The target is a phage tail lysozyme domain-containing protein from Eumetazoa, and the sequence used here may be just one domain of it.

Target sequence: MLLTIIVFGLVAQHFLGCDADSPYTPKGKGGDVVADVVEMINSLGIFPNDHKFLCRVAWVESKYGVAPGTYRPSYYGGIWQVDAIGYRETVIQQGLRKYWDRIKERLHIDWEKTSWSDLEKPLYSGLAARLFLARIPAPIPADLTAQAQYWKKYYNTSAGKGTVQKFINDVKQATGCAA

The site spans two helical stretches. One carries the acidic D32, D36 and E39 along with A35, M40 and S43, and the other carries E105, R106 and L107. Loops add A20, S22, P23, Y24 and H108.

The binder is a nanobody of 126 residues, which starts as: EVQLLESGGGLVQAGDSLRLSCAASGRTSSILSMGWFRQAPGKEREFVAAISWSGGSTYYADSVKGRFTISRDNAKNTVYLQMNSLKPEDTAIYYCAAALYELRRSARRTWAYPYWGQGTQVTVSS

Folding the sequences together gives this model.
Amino acid sequence: MLLTIIVFGLVAQHFLGCDADSPYTPKGKGGDVVADVVEMINSLGIFPNDHKFLCRVAWVESKYGVAPGTYRPSYYGGIWQVDAIGYRETVIQQGLRKYWDRIKERLHIDWEKTSWSDLEKPLYSGLAARLFLARIPAPIPADLTAQAQYWKKYYNTSAGKGTVQKFINDVKQATGCAA
Amino acid sequence: EVQLLESGGGLVQAGDSLRLSCAASGRTSSILSMGWFRQAPGKEREFVAAISWSGGSTYYADSVKGRFTISRDNAKNTVYLQMNSLKPEDTAIYYCAAALYELRRSARRTWAYPYWGQGTQVTVSS
């Protein structure tokens, strides 16, 4: 029992503890890495309070990256499922320059030189999602139902298969930072 | 940019105390969090202690709580690690790290810190 616990503890720590996914780990997943990403983004001090919306989107879009198909061939949207078109908007919209500058200053990421495939790293997927949202003139609402409408209108859009009710139901089942 | 310089390492006996210093230079007004990490031979770099600038919040690894104290000099961009009751297992290279944003849950994570010193050796003999 002691030898088994030590071996299992070391293996578990190697796979789960010491090697636990960071915001920079490609194909990283789980509620802890999402919470770390959201904290890093909020700590930039340049994005308005989003009332947990970035967390909630990560949950609704991919269950914090654990949903089957989050990471799939030729798709690099990552935990926040930012498609190629959405990602491209974040690198070409010059109104985002103040955010690119802050990201470069504080996180040492030159956003304009990234690629869509970088979004397999949780931090980059979260940054892409937050930059995408920053283009939208309407502020992110605090109320859950309003957030679901905001998500459907601006993030999931007409091409997406999600519904306002799905967003609400998913968030009501959420754990971690989306709750 | 930010440069960090550790000092105060050395060879001591178990039970002794050491005080490490980390002096920051360059864009020091932008520093909002600093921490200490250590790396023993054959092991990964591990968290020791961190301090945030605005709230004065401190964070400690369980293995050092009650023995180590992180502090800062308000007049200088310098943090200190007071290490009391040193044990042979505290032997490591001690690294100072800094971030340009306030860290809370990520204060314990190496990936959260963009700036690192070159380290100072602490050796604790039995």
């Amino acid at each position: 029992m002691l030898l088994t616990i030590i071996v299992f503890g070391l293996v578990a720590q190697h796979f789960l503890g010491c090697d636990a996914d960071s915001p920079y780990t490609p194909k990283g997943k789980g509620g802890d890495v999402v919470a770390d990403v959201v904290e890093m983004i909020n700590s930039l001090g340049i994005f308005p309070n989003d009332h947990k919306f970035l967390c909630r989107v990560a949950w609704v879009e991919s269950k914090y990256g654990v949903a089957p198909g989050t990471y799939r061939p030729s798709y690099y949207g990552g935990i926040w499922q930012v498609d190629a078109i959405g990602y491209r908007e974040t690198v070409i919209q010059q109104g985002l320059r103040k955010y690119w500058d802050r990201i470069k200053e504080r996180l040492h990421i030159d956003w304009e030189k990234t690629s869509w495939s970088d979004l397999e790293k949780p931090l980059y997927s979260g940054l892409a999602a937050r930059l995408f949202l920053a283009r939208i003139p309407a502020p992110i609402p605090a109320d859950l139902t309003a957030q679901a409408q905001y998500w459907k209108k601006y993030y999931n859009t007409s091409a997406g298969k999600g519904t306002v009710q799905k967003f609400i139901n998913d968030v009501k089942q959420a754990t971690g930072c989306a709750a | 940019e930010v440069q960090l310089l550790e000092s105060g390492g050395g060879l001591v006996q178990a039970g002794d105390s050491l005080r490490l210093s980390c002096a920051a230079s360059g864009r020091t007004s932008s520093i909002l969090s600093m921490g200490w990490f250590r790396q023993a031979p054959g092991k990964e770099r591990e968290f020791v202690a961190a301090i945030s600038w605005s709230g004065g919040s401190t964070y400690y690894a369980d293995s050092v709580k009650g023995r180590f104290t992180i502090s800062r000099d308000n007049a200088k961009n310098t943090v200190y690690l007071q290490m009391n009751s040193l044990k042979p297992e505290d032997t490591a290279i001690y690294y100072c790290a800094a971030a340009l944003y306030e860290l809370r849950r990520s204060a314990r994570r190496t990936w959260a810190y963009p700036y690192w010193g070159q380290g100072t050796q602490v050796t604790v003999s039995s």

Residues are numbered sequentially along each chain, not by an antibody scheme. All structures and outcomes here are computed predictions, untested by experiment. The starting design has no reliably predicted position on the target. Each mutant is made from the best design so far and compared with it.

What happens when the binder's CDR3 loop takes R105Y and P114L?

Result: Computed binding goes down. A positive charge gives way to an aromatic ring, and a rigid proline to a more flexible leucine. Neither design can be placed on the target with confidence, so contacts cannot explain the drop.

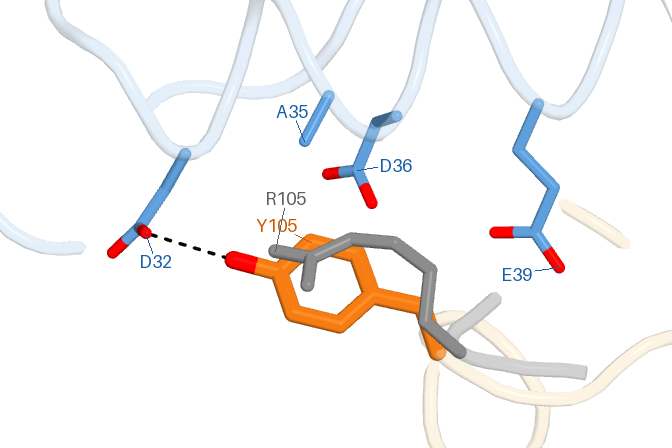
R105Y is shown with the old side chain in gray, the new one in orange, and target D32, A35, D36 and E39 in blue. In every panel, a dashed line is a polar contact in that particular model; the discussion ignores those that don't recur across predictions.

How does the binder fare with L103R, which puts a positive charge in CDR3?

Result: The change is predicted to be harmful. Arginine might seem a natural match for an acidic site, but this mutant still finds no definite way to dock.

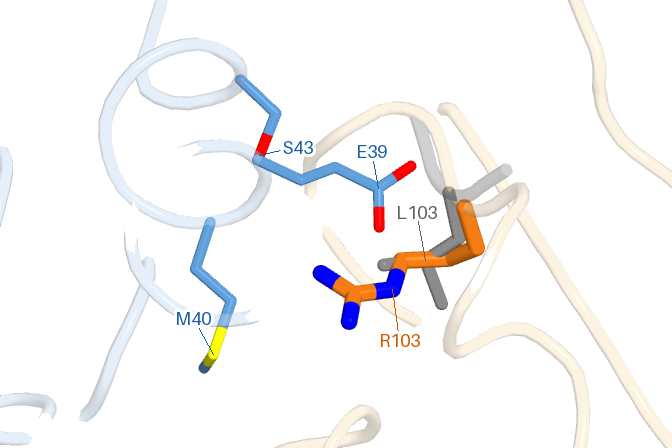
L103R is shown with target E39, M40 and S43.

What follows from Y101H and E102D, two neighboring changes in CDR3?

Result: Predicted affinity decreases. The ring becomes smaller and more polar, and the acid shorter. With no dependable model of the complex, the cause stays open.

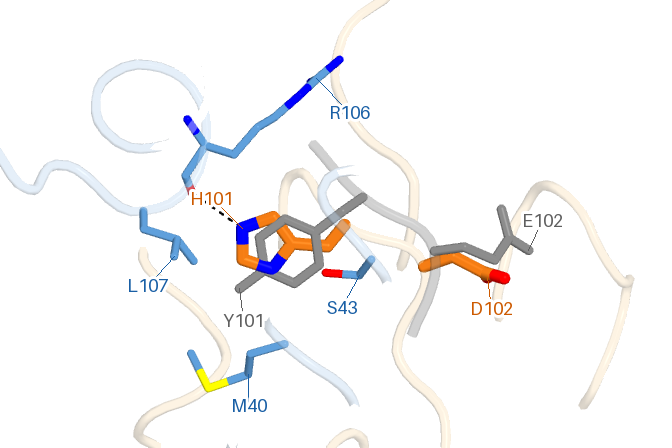
Y101H and E102D are shown with target M40, S43, R106 and L107.

What if L32F in the binder's CDR1 is paired with S106N in CDR3?

Result: The pair is predicted to be harmful. Both side chains grow, but the binder's placement remains too uncertain to interpret.

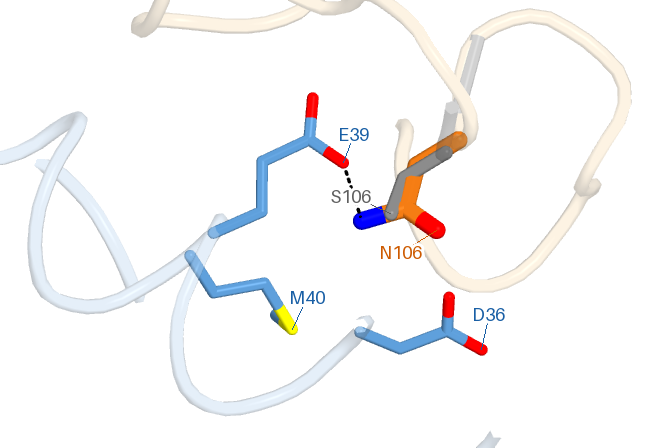
S106N is shown with target D36, E39 and M40.

What does the binder change R105Y do on its own?

Result: Computed binding goes down, so this change is unfavorable even without P114L. There are again no trustworthy contacts to say why. The starting sequence remains the best design so far.

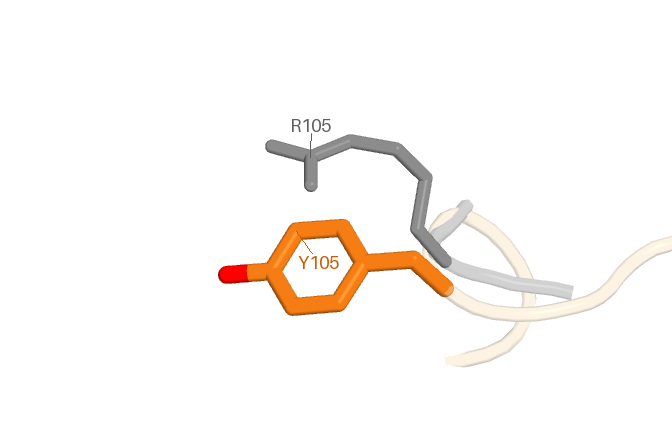
R105Y is shown with the old binder laid onto the new pose and no target residues drawn.

How about two tyrosines in CDR3, through E102Y and P114Y?

Result: Predicted affinity increases greatly, and both changes are carried forward. The binder now takes a well-defined position, with its Y114 resting against target H108 and its Y102 just grazing target S43. Tyrosine offers a broad ring for a histidine to lie against, and removing proline frees the backbone. The contacts suggest that Y114 matters more, though this mutant does not separate the two changes.

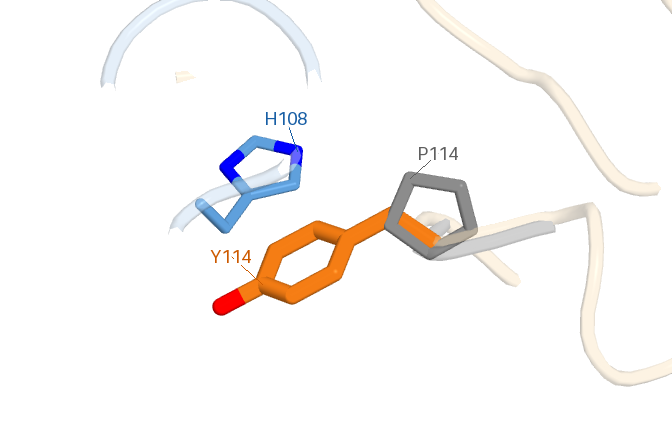
P114Y is shown with target H108, the old binder laid onto the new pose.

What comes of replacing two CDR3 arginines, with R104K and R109T?

Result: Computed binding goes down. Binder K104 keeps the backbone hydrogen bond that R104 makes to target E39 and also packs against that residue. Binder position 109 makes no lasting contact in either form. The binder shifts on the target, but the local contacts do not explain the loss.

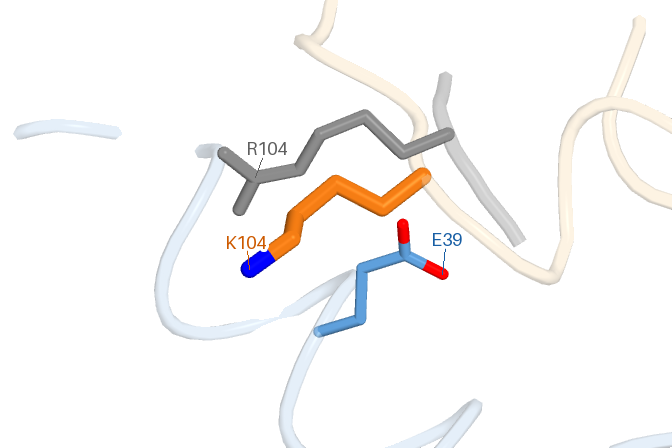
R104K is shown with target E39.

Where do Y102P and L103F take the binder?

Result: Together they are predicted to be harmful. As before, binder positions 102 and 103 only brush target S43 and E39, respectively. However, the binder moves, its Y101 coming away from target L107 and its Y115 from target H108. Changes at lightly engaged positions may therefore act by displacing other parts of the loop.

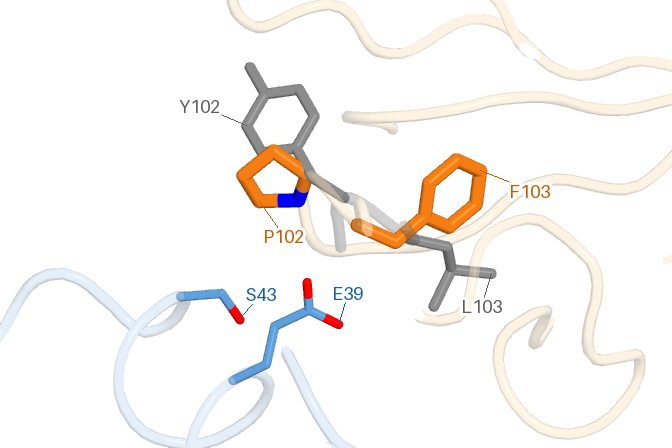
Y102P and L103F are shown with target E39 and S43.

What is the effect of Y102I with R105T in the binder?

Result: Predicted affinity decreases sharply, and the binder no longer docks convincingly. In the best design so far, binder R105 forms salt bridges with target D32 and D36, packs against A35 and E39, and makes a backbone hydrogen bond to E39. Threonine has neither the reach nor the charge for those salt bridges. Since binder Y102 only skims target S43, losing the arginine is the likelier cause.

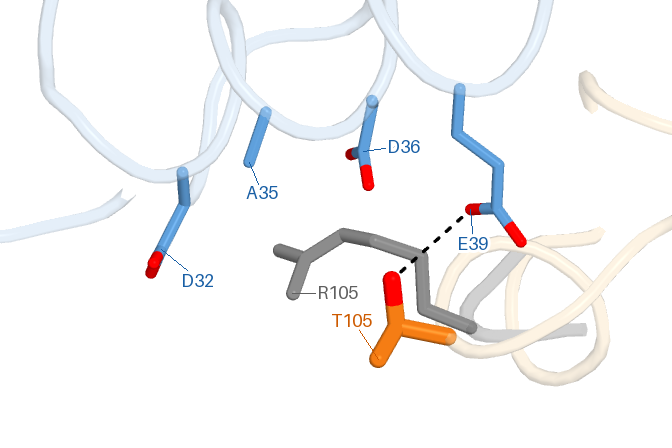
R105T is shown with target D32, A35, D36 and E39.

What if two CDR3 leucines are exchanged, through L100S and L103P?

Result: Computed binding goes up, and this mutant becomes the best design so far. Binder L100 packs against target R106 and makes a backbone hydrogen bond to it. S100 keeps the packing and instead hydrogen-bonds to target H108. Binder P103, like the leucine, hardly meets target E39. The binder also repositions, bringing its L32 against target R106. A small hydroxyl group may suit this polar patch, and proline may steady the loop, but their shares cannot be separated.

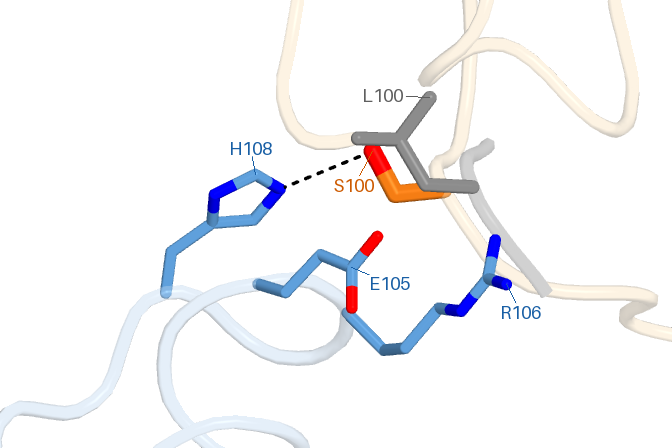
L100S is shown with target E105, R106 and H108.

How does a larger ring in CDR3, Y101W, affect the design?

Result: The change is predicted to be helpful and is kept. Binder Y101 lies against target M40, S43 and L107, and tryptophan retains all three while also reaching E39. Nearby, binder S106 gains a hydrogen bond to target D36. Here the credit belongs to a single change, probably because the wider ring better covers the partly hydrophobic surface formed by the two helical stretches.

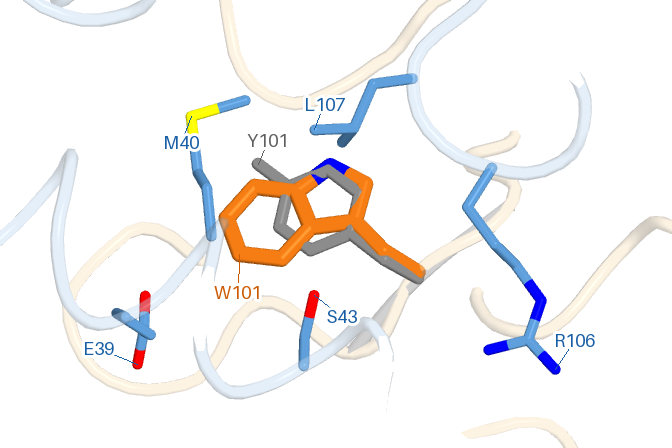
Y101W is shown with target E39, M40, S43, R106 and L107.

What do the binder changes L32M and S100D bring?

Result: They are predicted to be harmless, with computed binding about level, and are not kept. Both new side chains still lean on target R106, and D100 hydrogen-bonds to target H108 as serine does. Binder Y115 loses its contact with H108. Placing an acid beside the target's arginine brings no net gain here, perhaps because target E105 is also close.

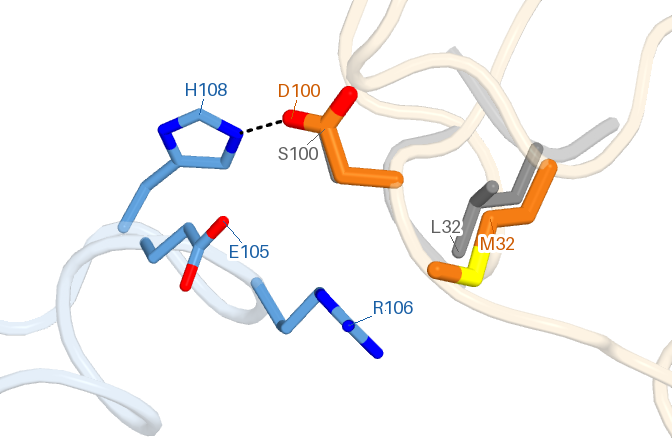
S100D and L32M are shown with target E105, R106 and H108.

How does the binder respond to R105N combined with Y114W?

Result: Predicted affinity decreases. Binder N105 holds none of the arginine's contacts, including the salt bridges to target D32 and D36, while W114 still packs against target H108. The binder slides, so that its S30, W101 and Y102 newly meet target R106, D36 and E39, respectively. In exchange, its L32 leaves target R106, its W101 leaves S43, and its S100 loses the hydrogen bond to H108. The missing arginine is the plausible cause, though W114 may contribute.

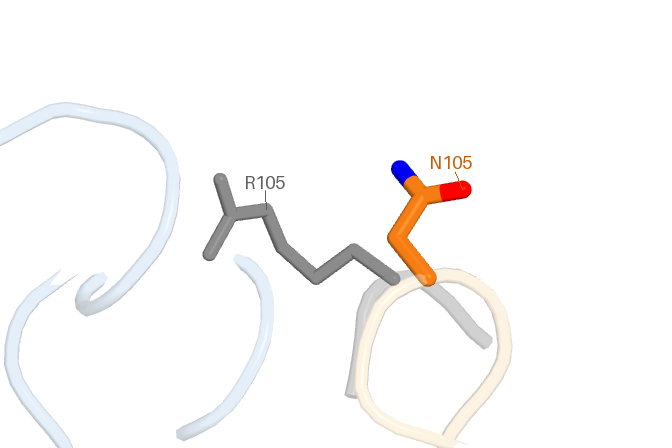
R105N is shown with the old binder laid onto the new pose and no target residues drawn.

What happens with P103Y and S106T in CDR3?

Result: Computed binding goes down steeply. Binder S106 hydrogen-bonds to target D36 and E39 and adds a backbone bond to E39, whereas T106 merely grazes D36. Binder Y103 does pack against target E39, but binder W101 loses E39 and S43, and binder R104 loses its backbone bond to E39. Threonine's extra methyl may crowd a tight polar spot, or replacing proline with a bulky ring may reshape the loop, or both.

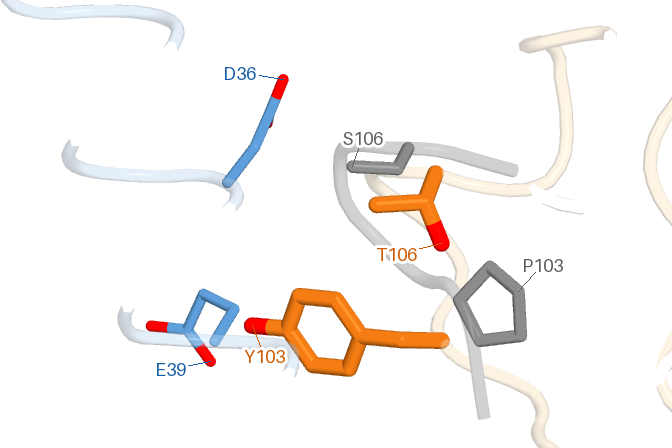
S106T and P103Y are shown with target D36 and E39.

What if the binder takes S100D together with Y114I?

Result: This pair is predicted to be very harmful. Binder D100 keeps serine's contacts with target R106 and H108, and I114 still touches H108. Yet the binder shifts, its W111 parting from target Y24 and its Y115 from H108. Because S100D is tolerated alongside L32M, suspicion falls on Y114I: a branched side chain may not hold the loop in place as a flat ring does.

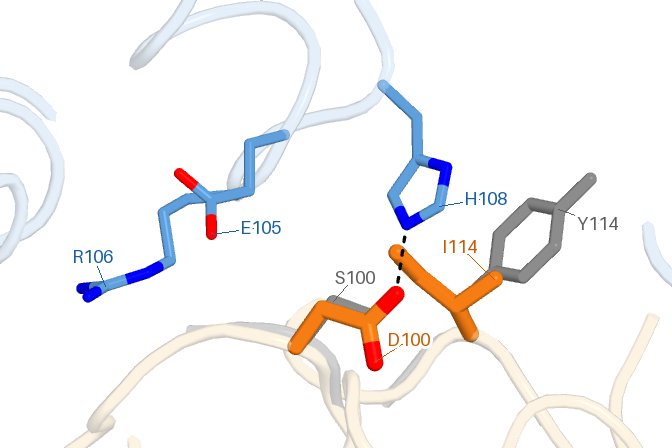
S100D and Y114I are shown with target E105, R106 and H108, the old binder laid onto the new pose.

What do S100T and Y102E do in CDR3?

Result: Predicted affinity increases, and both changes are kept. Binder T100 preserves serine's packing against target R106 and its hydrogen bond to H108, then adds a hydrogen bond to the backbone of R106 and packing against H108. Binder Y102 has no persistent contact by this stage, and E102, the starting residue, only brushes target S43. Binder Y115 loses its contact with H108, which thus appears dispensable. Threonine's combination of hydroxyl and methyl is the likelier source of the gain, though it is not tested alone.

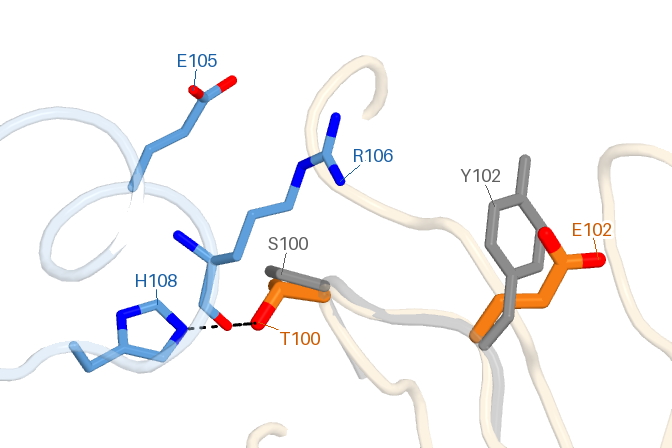
S100T and Y102E are shown with target E105, R106 and H108.

This last mutant is the best design overall. It differs from the start by L100T, Y101W, L103P and P114Y, and has a confidently modelled interface and far higher predicted affinity.

Final sequence: EVQLLESGGGLVQAGDSLRLSCAASGRTSSILSMGWFRQAPGKEREFVAAISWSGGSTYYADSVKGRFTISRDNAKNTVYLQMNSLKPEDTAIYYCAAATWEPRRSARRTWAYYYWGQGTQVTVSS

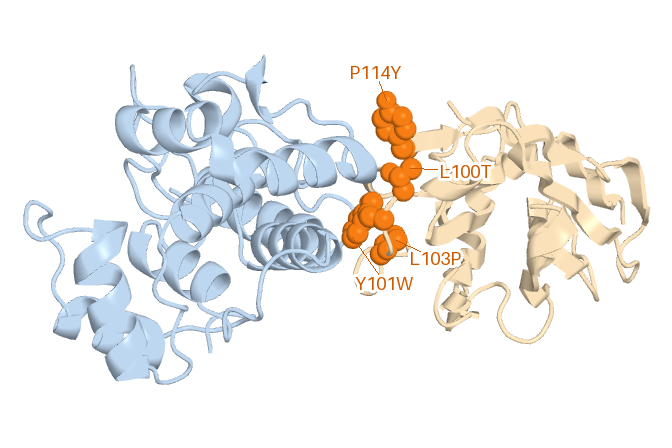
The whole final complex is shown with the target in pale blue, the binder in pale orange, and side chains that differ from the start as orange spheres.

The predictions favor a binder whose CDR3 matches three neighboring surfaces. Along the target's acidic helix, they favor a long, positive arginine at binder position 105 to bridge to D32 and D36, and a small serine at 106 to hydrogen-bond to D36 and E39. A backbone bond from binder R104 to E39 supports them. On the more hydrophobic surface they favor large rings, with binder W101 covering target E39, M40, S43 and L107. Binder W111, never varied here, lies against target S22, P23, Y24, D36 and M40. Around target R106 and H108, they favor a compact hydrogen-bonding threonine at binder position 100 and an aromatic tyrosine at 114, while L32 from CDR1 rests against R106.

The changes to avoid, judging mostly from paired changes, are removing the arginine at binder position 105, enlarging the serine at 106, and trading the ring at 114 for a branched aliphatic side chain. Binder positions 102 and 103 scarcely touch the target, yet they call for care too: both mutants with a bulky ring at 103 lose contacts elsewhere in the loop and have lower predicted affinity.